# Reading the interface of an antibody against a winged helix regulator

The surface this antibody covers is a mix of helices, strands and a short loop, with several glutamates among its exposed side chains. It belongs to a winged helix-turn-helix transcriptional regulator from a Clostridiales bacterium.

Target: MDNQMLRKASRMLKTMADPTRLRILLVLGEGEISVKELCEQLGMEQSAISHQLSVLRRERLVTSRRQGRNSLYAPCDHHIYTLIDQVREHVEEL

Starting antibody Fv: VH: EVQLLESGGGLVQPGGSLRLSCAASGFTISSYAMSWVRQAPGKGLEWVSAIRAVTGYTYYADSVKGRFTISRDNSKNTLYLQMNSLRAEDTAVYYCAKSSLGFAYWGQGTLVTVSS VL: DIQMTQSPSSLSASVGDRVTITCRASQSVLDWLNWYQQKPGKAPKLLIYAASNLQSGVPSRFSGSGSGTDFTLTISSLQPEDFATYYCQQVLRSSSITFGQGTKVEIK

Here is the predicted structure of the unmutated complex.
Amino acid sequence: MDNQMLRKASRMLKTMADPTRLRILLVLGEGEISVKELCEQLGMEQSAISHQLSVLRRERLVTSRRQGRNSLYAPCDHHIYTLIDQVREHVEEL
Amino acid sequence: EVQLLESGGGLVQPGGSLRLSCAASGFTISSYAMSWVRQAPGKGLEWVSAIRAVTGYTYYADSVKGRFTISRDNSKNTLYLQMNSLRAEDTAVYYCAKSSLGFAYWGQGTLVTVSS
Amino acid sequence: DIQMTQSPSSLSASVGDRVTITCRASQSVLDWLNWYQQKPGKAPKLLIYAASNLQSGVPSRFSGSGSGTDFTLTISSLQPEDFATYYCQQVLRSSSITFGQGTKVEIK
């Protein structure tokens, strides 16, 4: 792994390390969800959730699609889900 | 090792109620999403209900909304399905499963028969 | 709901045959598609998750491919223990998980 790849990996991991963004990623790993539902289920304001989702999307950790008036979010692919799942399992073993 | 054990199935009349239990071992039930999946005799698999790990929100198939309630008791590490207003079409083997990207862990199933 | 349609509904094949089962989603499920094997009287067994990832302990003769709406399960060389019914499943939305109707594989 060259230095450019290390910097990309480090930036991705730093973005994921935030407790709020990690909580969002855990919810998305259980299935696609709208911004409205995410706000409701996490007890957070829409502006805060939308900000966090934009940070995650910029780093290619989540993807979105439109369904009617809703923006639906999911992990970008199964690699992100698997990584978060492994972290959860490791932490539960501590 | 992860194990799931369903119980509470049996024969019940239409309009009756039944509560299924799914005892989990080898993992903390509240840390993972859980689902109920049923299979009518000679038929395919039908997802019934799920509960999210992080938020605890519940979801139901349209065929059971308003009649079935999924819940969990974290102190007993047990998942439940309360089934009310039962109908003949609810006759099936009911499985609980640890929900994830793939459902890798299932119980052995418990039979519910709804018949006059 | 996202409807999952499998083809064929059943098939007969000989030991050693290459078997292909398809699954079509009524709208994109990205790669959130699983395959299961089920034998009579048993719970389903996960074979493939996320369209193409082989579950631990599953023989390498099983493989999955596809994304979006069209998915394929392949058994490269059918074995006697592969007599079963196979299901696809989408898990894109927590609110509406759906299975295909199943494909019964019979050994000639």
């Amino acid at each position: 792994m060259d230095n450019q790849m290390l910097r990309k990996a480090s930036r991705m991991l730093k973005t994921m390390a935030d407790p709020t963004r990690l909580r969002i990623l855990l919810v998305l790993g259980e299935g696609e969800i709208s911004v409205k539902e995410l706000c409701e289920q996490l007890g957070m304001e829409q502006s805060a959730i939308s900000h966090q989702l934009s940070v995650l999307r910029r780093e290619r950790l989540v993807t979105s699609r439109r369904q009617g008036r809703n923006s639906l979010y999911a992990p970008c692919d199964h690699h992100i889900y698997t990584l978060i799942d492994q972290v959860r399992e490791h932490v539960e073993e501590l | 090792e992860v194990q799931l054990l369903e119980s509470g199935g049996g024969l019940v009349q239409p309009g009756g109620s039944l509560r299924l239990s799914c005892a989990a071992s080898g993992f903390t039930i509240s840390s993972y999403a859980m689902s109920w999946v049923r299979q009518a005799p000679g038929k395919g698999l039908e997802w019934v209900s799920a509960i999210r790990a992080v938020t605890g929100y519940t979801y139901y198939a349209d065929s059971v909304k308003g009649r079935f309630t999924i819940s969990r008791d974290n102190s007993k590490n047990t998942l439940y399905l309360q089934m009310n207003s039962l109908r003949a079409e609810d006759t099936a083997v009911y499985y609980c499963a640890k929900s994830s990207l793939g459902f890798a862990y299932w119980g052995q199933g418990t039979l519910v028969t709804v018949s006059s | 709901d996202i409807q999952m349609t499998q083809s064929p509904s059943s098939l007969s094949a000989s030991v050693g045959d290459r078997v292909t089962i398809t699954c079509r989603a009524s709208q994109s499920v990205l790669d959130w598609l699983n395959w299961y094997q089920q034998k009579p009287g048993k719970a389903p067994k996960l074979l493939i998750y996320a369209a193409s990832n082989l579950q631990s302990g599953v023989p390498s003769r099983f493989s999955g491919s596809g994304s979006g709406t069209d998915f394929t399960l392949t058994i490269s060389s059918l074995q006697p223990e592969d007599f079963a019914t196979y299901y696809c499943q989408q898990v894109l939305r927590s609110s509406s998980i759906t299975f295909g109707q199943g494909t019964k594989v019979e050994i000639k």

All structures and binding outcomes here are computational estimates, and none has been measured. Antibody residues are marked HC (heavy chain) or LC (light chain), and unmarked residues belong to the target. Numbering runs sequentially along each chain. Each variant is built on, and compared with, the best design so far.

1. HC V54I changes a CDR-H2 valine resting against Leu26 and Val27, and HC S100N changes a CDR-H3 serine that grazes Tyr81. The pair is expected to leave binding about as it is, so the starting design stays. The isoleucine still meets Leu26, while the asparagine only brushes Asp85 and Arg88.

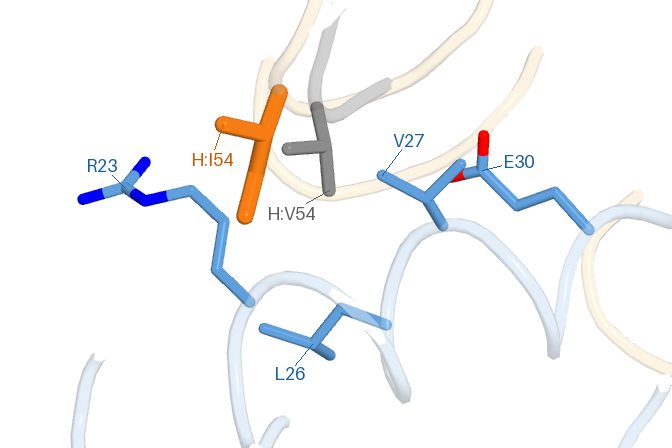
HC V54I near Arg23, Leu26, Val27 and Glu30, with the old side chain gray, the new one orange and the target's residues blue. Here and below, any dashes link polar atoms that lie close in one sampled model; the text counts only contacts that most of the models share.

2. HC V54I returns with HC A53S and LC L92I. HC Ala53 hydrogen-bonds to Glu30 through its backbone, and LC Leu92 lies against Glu32, their backbones bonded. Predicted binding increases, and all three substitutions are carried forward. The serine adds a hydrogen bond to Glu30, LC Ile92 keeps the leucine's contacts, and HC Tyr57 now reaches Glu40. A hydroxyl suits a carboxylate, but its contribution is not isolated.

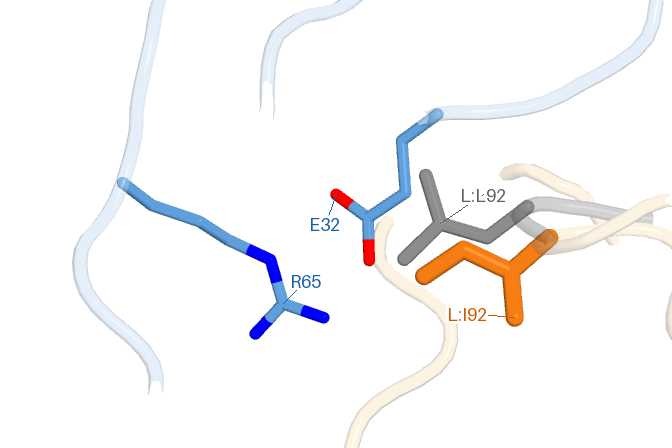
LC L92I beside Glu32 and Arg65.

3. HC Y57H replaces a ring lying against Glu40 and Gln41, and LC N53Y replaces a hydrogen-bond partner of His78. Modelling suggests essentially unchanged binding, and neither is kept. The new rings sit against Gln41 and His78 respectively. The Glu40 contact and His78 bond disappear, perhaps offset by new contacts from HC Ser31 and HC Tyr32 to Glu92.

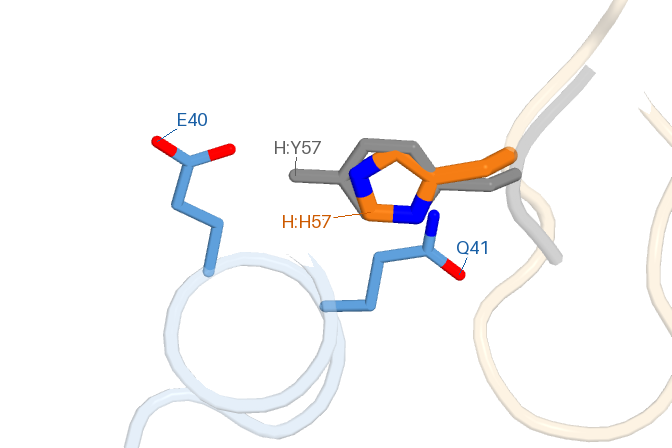
HC Y57H beside Glu40 and Gln41.

4. HC S31A alters a residue whose backbone bonds to Arg88, while LC S94Y removes a serine bonded to the backbone of Glu30. Under these substitutions, predicted affinity moves downward, and both are dropped. The alanine keeps its backbone bond and leans on Arg88. The tyrosine presses against Glu30 without a hydrogen bond, so its bulk may be unwelcome there.

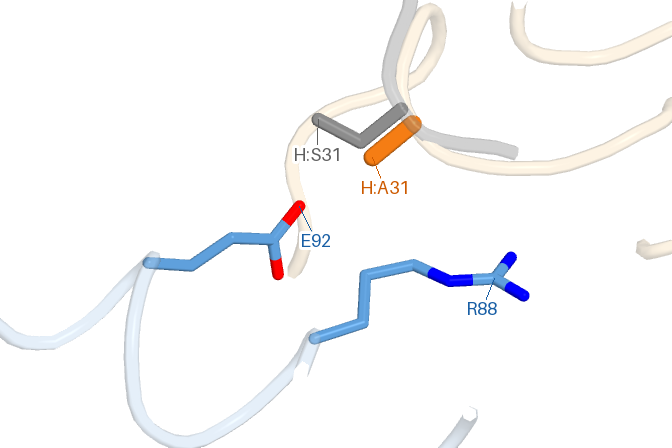
HC S31A near Arg88 and Glu92.

5. LC N53R revisits the partner of His78, and LC R93S removes an arginine that forms a salt bridge with Glu32 but sits near the positive Arg65. Our model suggests little effect on target recognition, and the best design so far stands. The new arginine preserves the His78 bond, while the serine hardly reaches Glu32. Losing an attraction and a repulsion together may roughly cancel out.

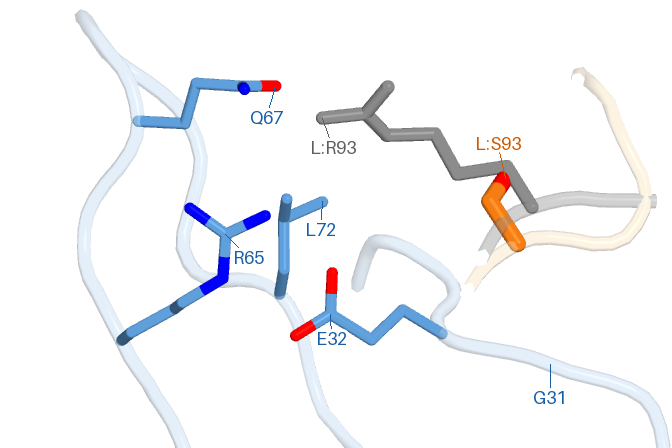
LC R93S among Gly31, Glu32, Arg65, Gln67 and Leu72.

6. HC F27Q, HC T28I and HC S31H rework CDR-H1, where the phenylalanine skims Glu92, the threonine hydrogen-bonds to it, and the serine's backbone holds Arg88. Binding is expected to stay about level, and none is adopted. The glutamine and isoleucine only graze Glu92, but the histidine bonds to it while retaining Arg88, plausibly taking over the threonine's role.

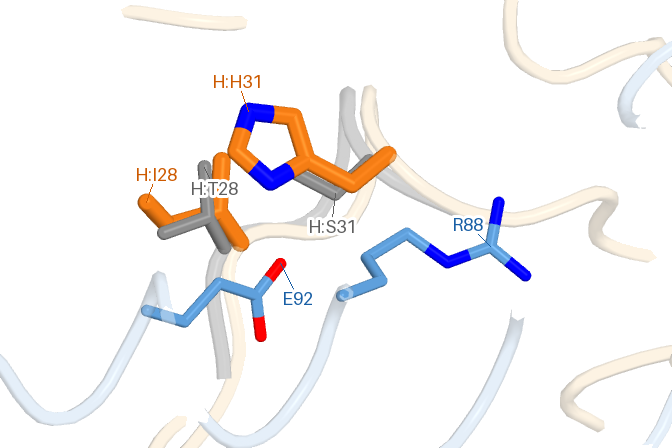
HC S31H and HC T28I near Arg88 and Glu92.

7. HC A33T enlarges an alanine tucked against Glu30, and LC N53D puts a negative charge on the residue bonded to His78. The computed result is a decrease in binding, so both are discarded. The threonine hydrogen-bonds to Glu30, and the aspartate largely loses His78, although LC Asp31 picks it up. Variant 3 tolerated losing that bond, so the new charge or crowding beside Glu30 seems a likelier cause.

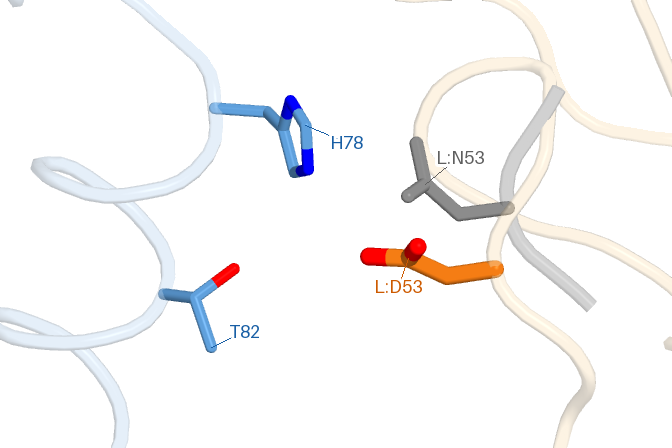
LC N53D near His78 and Thr82.

8. HC L101P changes a CDR-H3 leucine that rests on Tyr81 and bonds to it through the backbone. It comes with LC I97L, at a position without lasting target contact. The prediction points to better binding, and both join the best design so far. Proline keeps the packing but loses the bond, while LC Trp32 gains Tyr81 and HC Tyr32 gains Glu89. A stiffer loop might help, though LC Leu97, still without steady contact, could act indirectly.

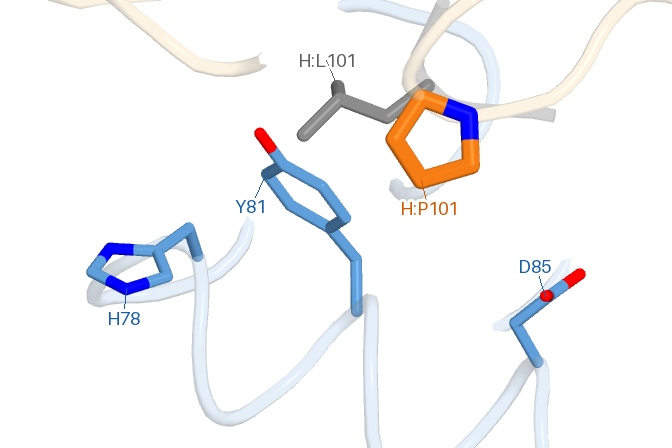
HC L101P with His78, Tyr81 and Asp85.

9. HC Y32D and HC Y57G replace two tyrosines, the first lying against Arg88 and Glu89, the second against Gln41. Modelled affinity falls sharply, and neither is retained. The aspartate sits near the similarly charged Asp85, the glycine scarcely meets Gln41, and HC Thr28 lets go of Glu92. Lost aromatic packing and charge repulsion probably outweigh the new bonds that form elsewhere.

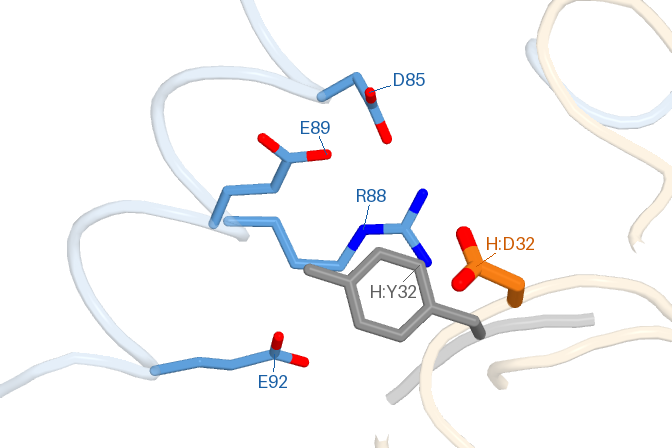
HC Y32D among Asp85, Arg88, Glu89 and Glu92.

10. HC A33K, HC Y59Q and HC S100Y change, respectively, the alanine against Glu30, a tyrosine hydrogen-bonded to Gln41, and a serine just brushing Asp85. The model suggests that they hinder recognition, and they are set aside. Lysine and the new tyrosine both bond to the backbone of Glu30, but LC Ser94 loses its bond there, and the glutamine loses Gln41. Crowding around Glu30 and the missing Gln41 bond are both plausible costs.

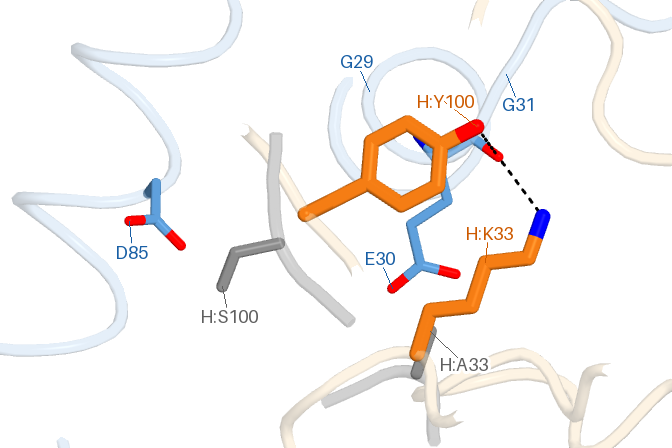
HC S100Y and HC A33K near Gly29, Glu30, Gly31 and Asp85.

11. HC Y59I and HC S100N revisit the Gln41 partner and the serine near Asp85, while LC D31G removes an aspartate at the edge of His78. The combination is expected to weaken binding greatly and goes no further. Isoleucine and glycine make no lasting contact, and the asparagine makes only glancing ones. LC Trp32 also loses Gly31, and LC Ser94 its Glu30 bond. Since HC S100N was tolerated in variant 1, suspicion falls more on the other two.

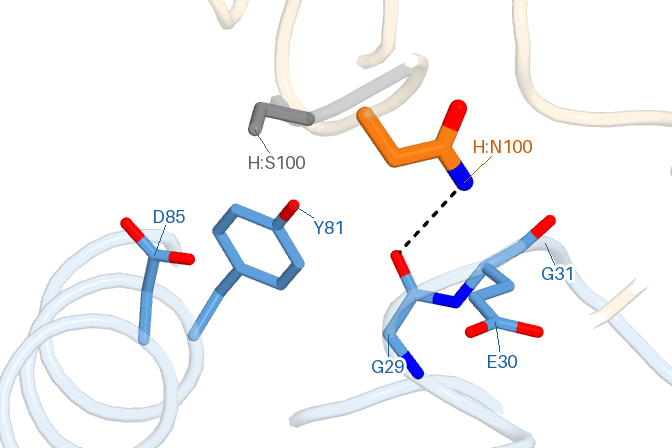
HC S100N near Gly29, Glu30, Gly31, Tyr81 and Asp85.

12. LC L30R replaces a CDR-L1 leucine lying against Arg65, and LC S94A removes the hydroxyl bonded to Glu30's backbone. The predicted change in binding is an increase, and both are carried forward. The arginine forms a salt bridge with Glu32, which may outweigh its closeness to Arg65. The alanine only skims Glu30, suggesting that the serine's bond is dispensable.

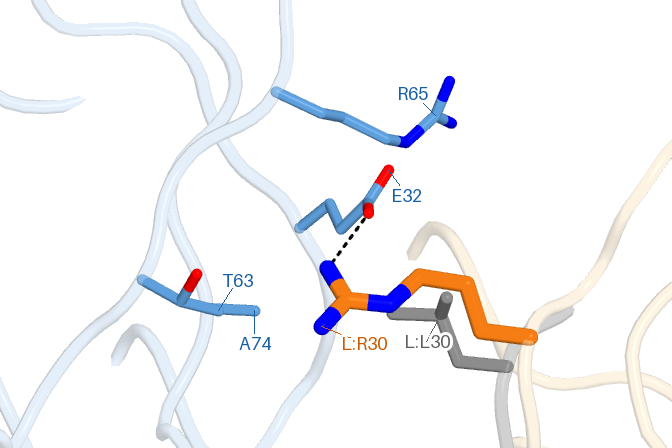
LC L30R among Glu32, Thr63, Arg65 and Ala74.

13. HC A33S adds a hydroxyl to the alanine against Glu30, and LC R30L reverses the substitution that bridges to Glu32. Calculations suggest poorer binding, so the best design so far is unchanged. The serine still rests on Glu30, but the leucine finds no stable partner. This fits a useful salt bridge, although the serine could share the blame.

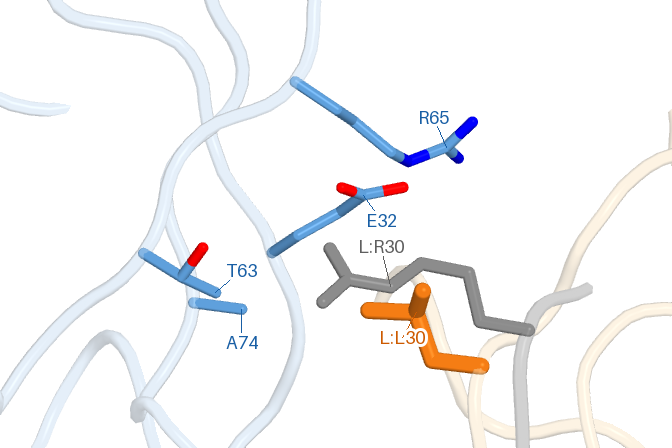
LC R30L among Glu32, Thr63, Arg65 and Ala74.

14. HC S53A and LC I92L restore the original residues at Glu30 and Glu32, while HC P101F replaces the proline on Tyr81. Predicted affinity hardly moves, and the variant is not kept. The serine's extra bond goes, the leucine holds Glu32 as before, and phenylalanine packs against Tyr81 with the backbone bond restored. Either these effects balance, or none of the replaced side chains is essential.

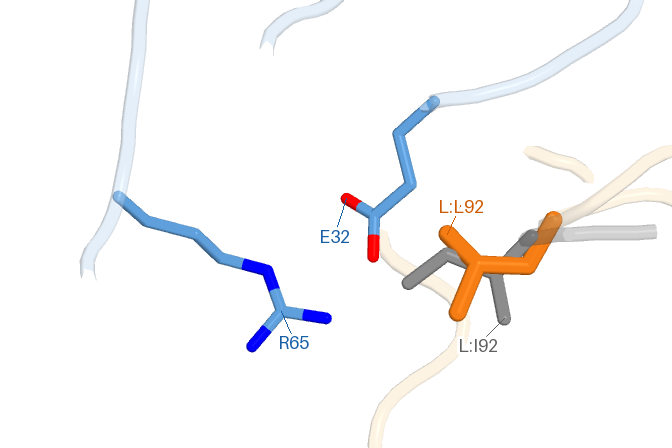
LC I92L beside Glu32 and Arg65.

15. HC S31G strips a serine now bonded to both Arg88 and Glu92, and LC Q27R changes a glutamine on the fringe of Gln67. Our model suggests that recognition is largely unaffected, and neither is taken up. Glycine loses Glu92 but keeps the Arg88 bond, which needs only backbone. The arginine remains peripheral, and HC Tyr57 gains a bond to Glu40.

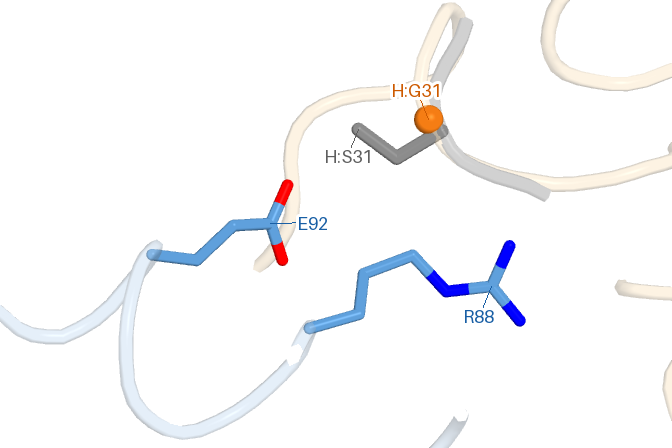
HC S31G near Arg88 and Glu92.

16. HC S31T and HC S53G replace the serines that bond to Arg88 and Glu92, and to Glu30, respectively. Binding is expected to remain much the same, and both are left out. The backbone bonds to Arg88 and Glu30 survive while the side-chain bonds vanish, suggesting that neither serine hydroxyl is crucial.

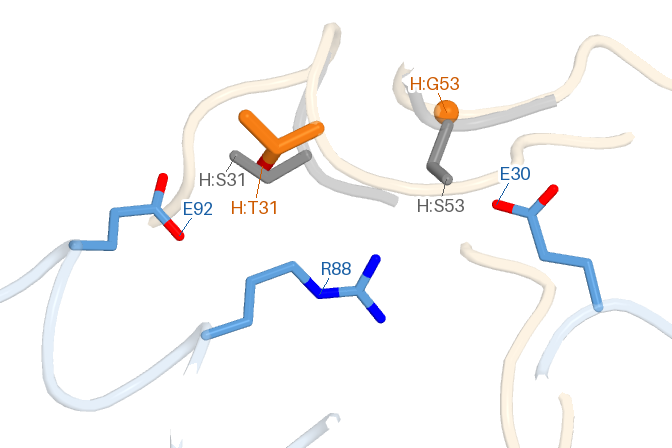
HC S31T and HC S53G with Glu30, Arg88 and Glu92.

The best design overall is variant 12, carrying HC A53S, V54I and L101P with LC L30R, L92I, S94A and I97L. Its interface is modelled with confidence, and it is predicted to bind far better than the starting antibody.

Final design: VH: EVQLLESGGGLVQPGGSLRLSCAASGFTISSYAMSWVRQAPGKGLEWVSAIRSITGYTYYADSVKGRFTISRDNSKNTLYLQMNSLRAEDTAVYYCAKSSPGFAYWGQGTLVTVSS VL: DIQMTQSPSSLSASVGDRVTITCRASQSVRDWLNWYQQKPGKAPKLLIYAASNLQSGVPSRFSGSGSGTDFTLTISSLQPEDFATYYCQQVIRASSLTFGQGTKVEIK

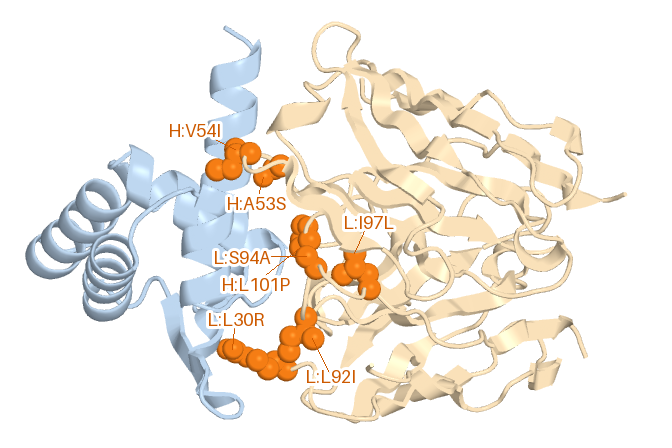
The whole final complex, with the target pale blue, the antibody pale orange and side chains that differ from the start as orange spheres.

So what does this target want? Substitutions were always tested in groups, so individual preferences are inferences. The predictions favor positive partners for two glutamates: HC Arg52, never varied, for Glu30, and LC Arg30 for Glu32. Backbone bonds from HC positions 31 and 53 and LC position 92 hold Arg88, Glu30 and Glu32, and persist through side-chain changes.

Around these, the predictions favor nonpolar packing from HC Ile54 on Leu26 and Val27, and proline or phenylalanine at HC position 101 on Tyr81. Aromatic rings cover much of the rest: HC Tyr32 on Arg88, LC Trp32 over Gly29, Gly31 and Pro75, and HC Tyr59 plus a ring at HC position 57 for Gln41.

Beside Glu30, small side chains fare best, with alanine at both HC position 33 and LC position 94. The changes to avoid, on these predictions, are adding bulk there, stripping away the tyrosines, and placing aspartate at HC position 32 or LC position 53.